Engineer: The target is the flagellar brake protein YcgR from Thauera aminoaromatica: MAELSTPSPASPAPLDGGRGDELEKFTLRGARQILQLLQDLITHRGLITAHTGGGHSFMTAVLKVDEERGRVVLDPSPDPQANRRALAAPRLTCVTQLDGIRIQFPLVGLGEGQDKGRPALFAPLPAEMLRLQRREFYRLQVPLAHELSCLLKAEDLARKPVEVSARVIDIGAGGVAVVVPTGAAEFVIGGTLPACRLALPDGEPIELDLEVRNLNRQTQRNGTEQLRVGLRFAALPRAADTRIQRYIFKTERALNAKARGGL

The starting binder is a nanobody: DVQLVESGGGLVQAGGSLRLSCAASGFTFSSYAMYWGRQAPGKGREWVSTISSGGGSTAYASSVKGRFTISRDNAKNTLYLQMNNLKPEDTALYYCAKQDYESGTFPYWGQGTQVTVSS

Where does it sit?

Analyst: On target strands and loops around E186 to G190 and L215 to R217, numbering each chain sequentially. All structures and binding effects here are computed predictions, not experimental findings. Each variant is compared with the template, the best design so far.

Engineer: Binder T50 in CDR2 contacts target V188 and hydrogen-bonds to I189. In CDR3, D100 and S103 graze target L215 and N216, respectively. T50G, D100T and S103W would impair recognition. True?

Analyst: Not true; predicted recognition stays steady, and the template stands. The pose shifts, losing T50's bond and binder G104's to target L215, while binder S52 bonds to target E186, perhaps compensating.

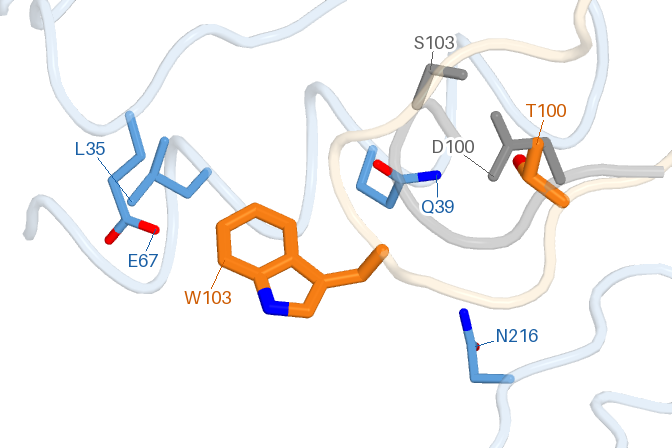
S103W and D100T near target L35, Q39, E67 and N216, with old side chains gray, new ones orange and target residues blue. Each close-up shows one of several predicted models, with close polar atoms joined by dashes; the discussion ignores those that don't recur across predictions.

Engineer: Binder E102 brushes target N216 and R217. Does E102Y, with T50G and S103W, disrupt association?

Analyst: No, predicted association is greatly promoted, making this the template. In a shifted pose, Y102 lies against target H51 and T93, and W103 against target Q104 and L130. Added aromatic contact may help, but no substitution is isolated.

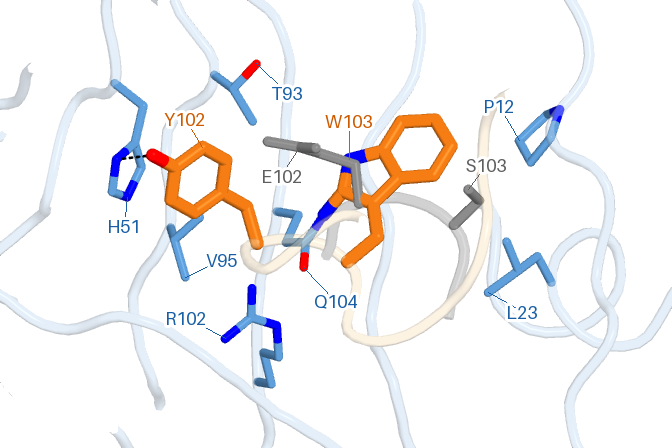
S103W and E102Y near target H51, T93, R102 and Q104.

Engineer: In CDR3, F106 rests on target L15 and I189, and P107 on target P12. Before I order F106A with P107V, do they hurt binding?

Analyst: No, they are predicted to help, and both carry forward. A106 and V107 only skim the target's N-terminal stretch, so contacts don't explain the gain.

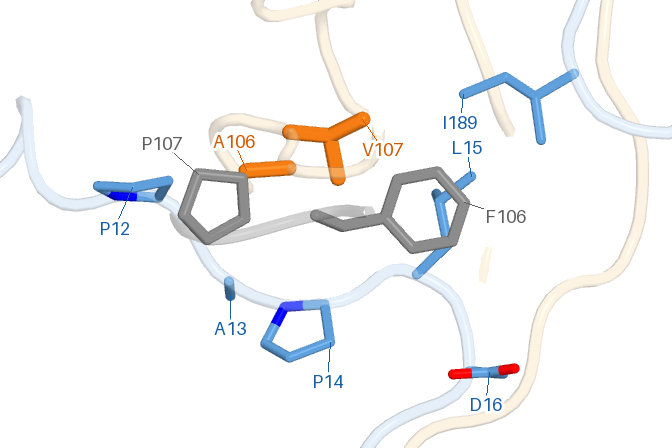
F106A and P107V near target P12, A13, L15 and I189.

Engineer: Binder T58 in CDR2 grazes target R159 and V188. T58Y would impair recognition. True?

Analyst: Not true; modelled recognition holds steady, so T58 stays. The ring settles against target R159, apparently adding little.

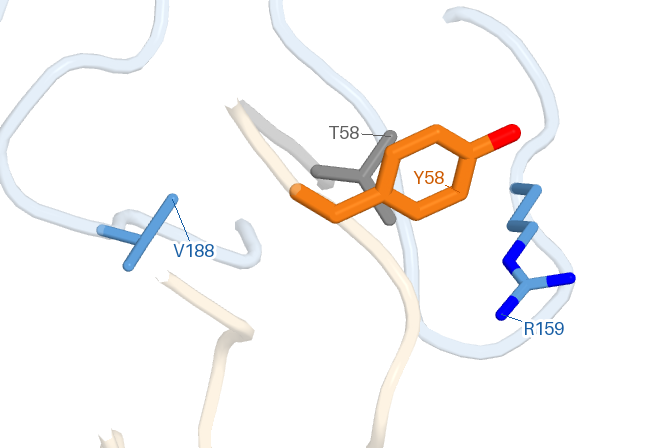
T58Y beside target R159 and V188.

Engineer: Binder Y102 contacts target H51 and bonds through its backbone to N216; binder A106 brushes target A13. Do Y102D and A106F disrupt association?

Analyst: No, predicted association is unaffected, and the template remains. D102's backbone bonds to target R102 and N216, and F106 meets target A13 and I189. Gaining one ring may offset losing another.

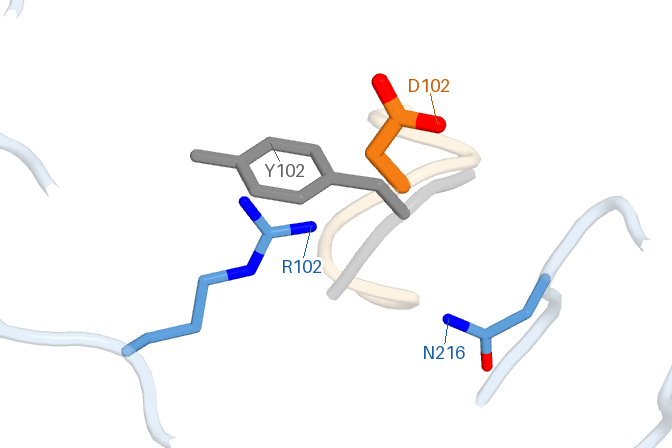
Y102D beside target R102 and N216.

Engineer: Binder V107 skims target P12, A13 and L15. Before I order V107S, does it hurt binding?

Analyst: No, it's predicted to be essentially neutral, so V107 stays. The pose moves, and S107 meets target A10 and S11 while binder Y102 leaves target H51, possibly an even trade.

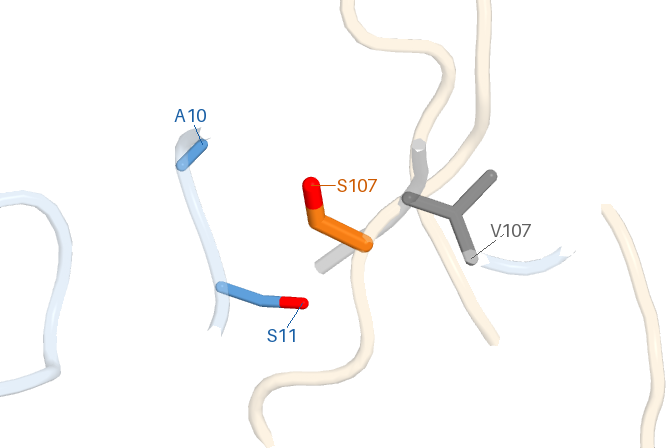
V107S beside target A10 and S11.

Engineer: Back to binder Y102, on target H51 and N216, and binder A106, near target A13. Y102E with A106F would impair recognition. True?

Analyst: Not true; predicted recognition improves slightly, giving a new template. The pose shifts, E102 keeps the backbone bond to target N216, and F106 covers target G17 and I189. Why glutamate fares better than aspartate is unclear.

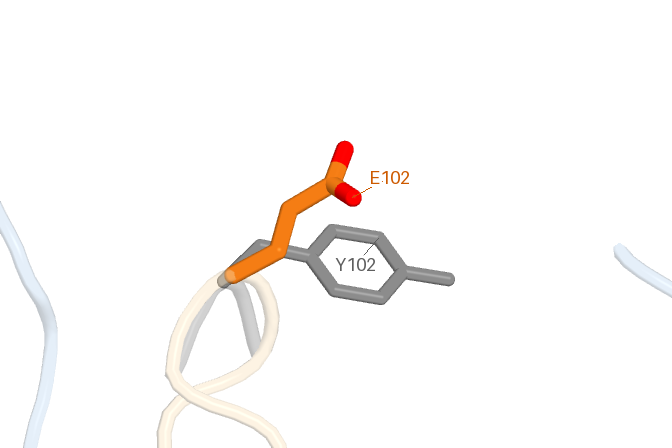
Y102E, with no target residue close enough to draw.

Engineer: Binder E102 bonds to target N216, T105 grazes target L15 and I189, and V107 now rests on target P12. Do E102D, T105Y and V107S disrupt association?

Analyst: No, computed association is about the same, and the template stands. In an altered pose, Y105 reaches target R134, S107 leaves target P12, and D102 keeps the backbone bond, which apparently tolerates various side chains.

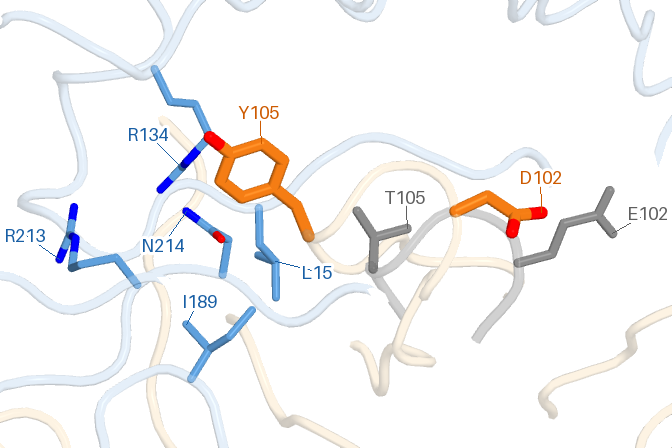
T105Y and E102D near target L15, R134 and I189.

Engineer: Binder W103 now only brushes target R102 and N216. Before W103S goes on the order sheet, does it hurt binding?

Analyst: No, it helps slightly in the prediction and carries forward. The pose changes, with S103 just grazing target N216. The bulky ring was probably contributing little in this template.

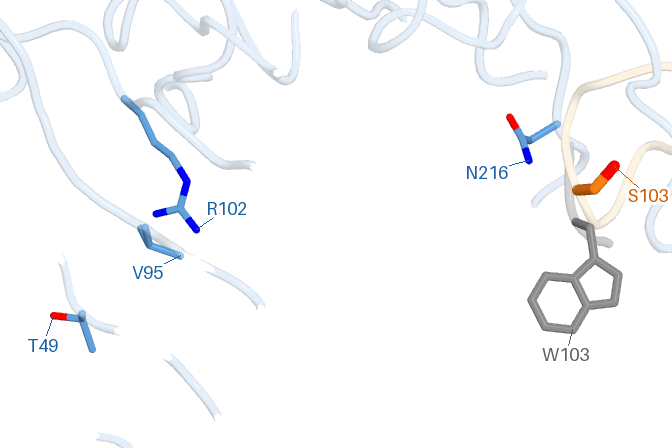
W103S near target T49, V95, R102 and N216.

Engineer: Binder G104 shares a backbone hydrogen bond with target L215, and Y108 skims target S8. G104W with Y108K would impair recognition. True?

Analyst: True, predicted recognition is impaired, so neither is kept. W104 lies against target V95, R102, Q104, N216 and R228, and K108's backbone bonds to target S11. But the pose shifts, and binder positions 99, 102 and 104 lose their bonds to target L215 and N216. Tryptophan may not fit where glycine lets the backbones meet, though the two substitutions aren't separated.

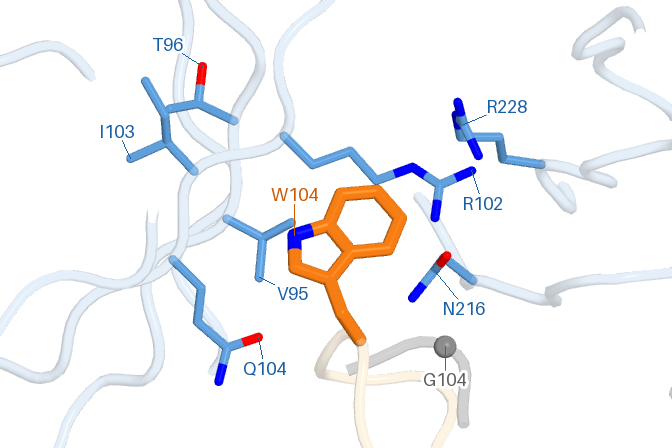
G104W among target V95, R102, Q104, N216 and R228.

Engineer: Binder S103 grazes target N216, Y108 grazes target S8, and V107 now has no lasting contact. Do S103W, V107P and Y108I disrupt association?

Analyst: Yes, modelled association is disrupted, and the template remains. The pose moves, yet W103 still only brushes target N216, and the other two find no stable partner. The contacts don't explain the decline.

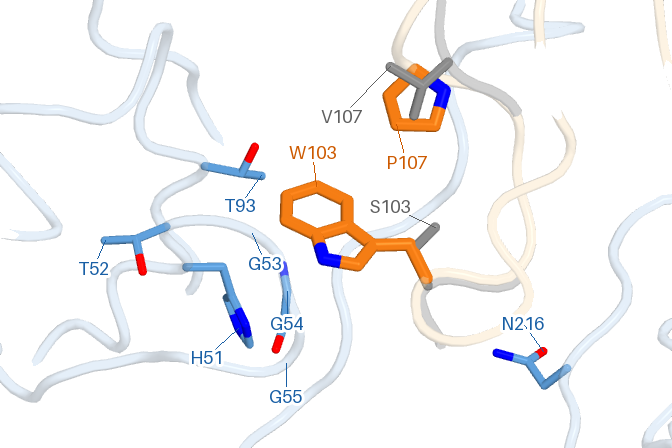
S103W and V107P near target H51, T93 and N216.

Engineer: Binder Q99 in CDR3 lies against target L215 and hydrogen-bonds to its backbone. Before I order Q99T with S103W and V107P, do they hurt binding?

Analyst: Yes, predicted binding suffers badly, so none carries forward. T99 loses contact, while W103 meets target P9 to P12 and P107 meets target H51 in a shifted pose. CDR2 also loses bonds to target E186 and R159. Threonine may be too short to replace glutamine's bond, but its effect isn't isolated.

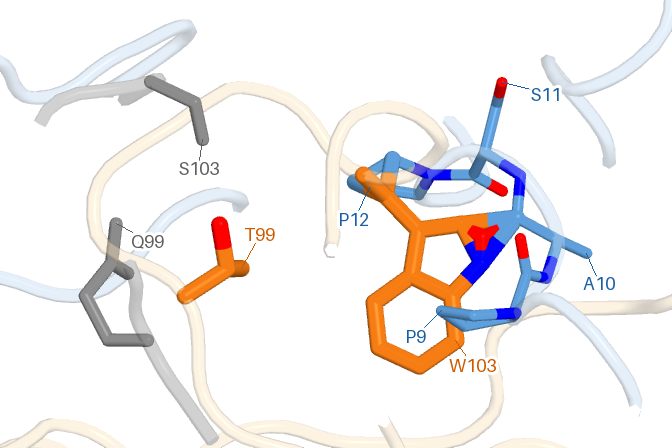
S103W and Q99T, with target P9, A10, S11 and P12.

Engineer: Binder E102's backbone bonds to target N216. E102H, again with S103W and V107P, would impair recognition. True?

Analyst: True, computed recognition is impaired, and the template stands. H102 keeps that bond as the pose shifts, W103 meets target T49 and Q97, and P107 meets target H51. The recurring W103 and P107 pair may be unfavorable despite its added contacts.

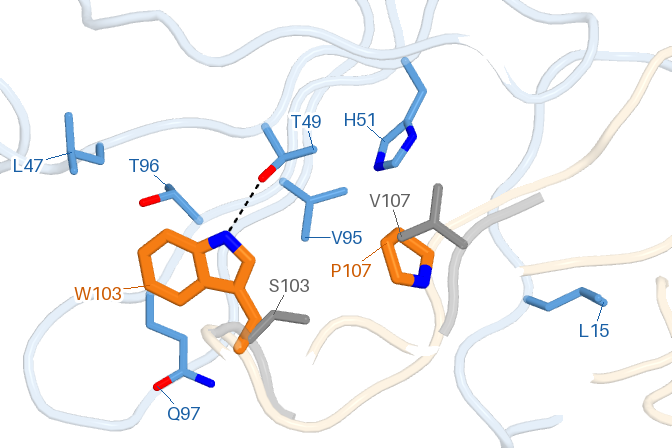
S103W and V107P near target T49, H51 and Q97.

Engineer: Binder I51 in CDR2 skims target R159 and V188, Q99 bonds to target L215, and S103 brushes target N216. Do I51D, Q99L and S103R disrupt association?

Analyst: Yes, predicted association is severely disrupted, and none is kept. D51's contacts stay faint. L99 touches target I189 and L215, but its side chain cannot hydrogen-bond, and R103 approaches the like charge of target R91. The pose shifts, and binder Y101 and G104 lose their backbone bonds to target R217 and L215. Lost bonds and repulsion could both contribute.

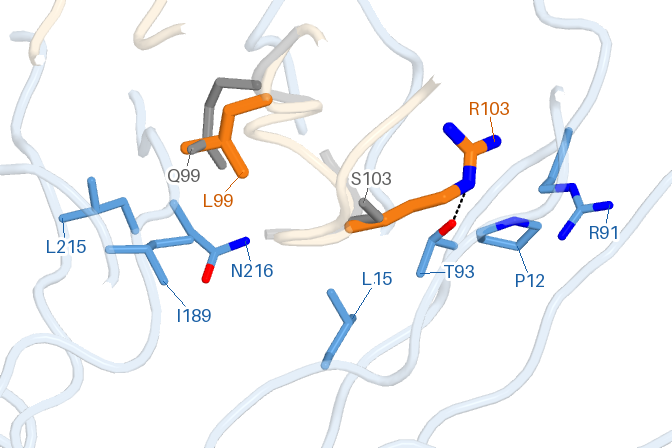
S103R and Q99L near target R91, T93, I189 and L215.

Engineer: Which design is best overall?

Analyst: The template that W103S produces: DVQLVESGGGLVQAGGSLRLSCAASGFTFSSYAMYWGRQAPGKGREWVSGISSGGGSTAYASSVKGRFTISRDNAKNTLYLQMNNLKPEDTALYYCAKQDYESGTFVYWGQGTQVTVSS

It differs from the start only by T50G and P107V, yet is predicted to bind far better, with a confidently modelled interface.

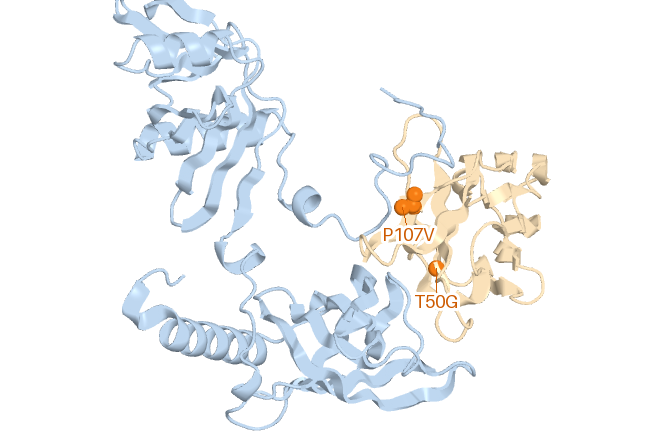
The final complex, with the target pale blue, the binder pale orange and side chains that differ from the start as orange spheres.

Engineer: What does this target want from a binder?

Analyst: The predictions favor a CDR3 that hydrogen-bonds along target L215 to R217, using Q99's polar side chain and the backbones of Y101, E102 and a small G104. Aromatic binder residues supply the packing: Y101 on target L215 to R217 and L227, Y35 and F106 on target I189, and W47 on target G190. Small CDR2 residues, S52 and G54 to T58, bond to target E155, R159 and E186.

They also favor binder G50 with V107, and slightly prefer serine to tryptophan at binder position 103. They disfavor variants that replace Q99, put bulk at 104 or pair W103 with P107 in the final design, although each of those results involves several substitutions at once.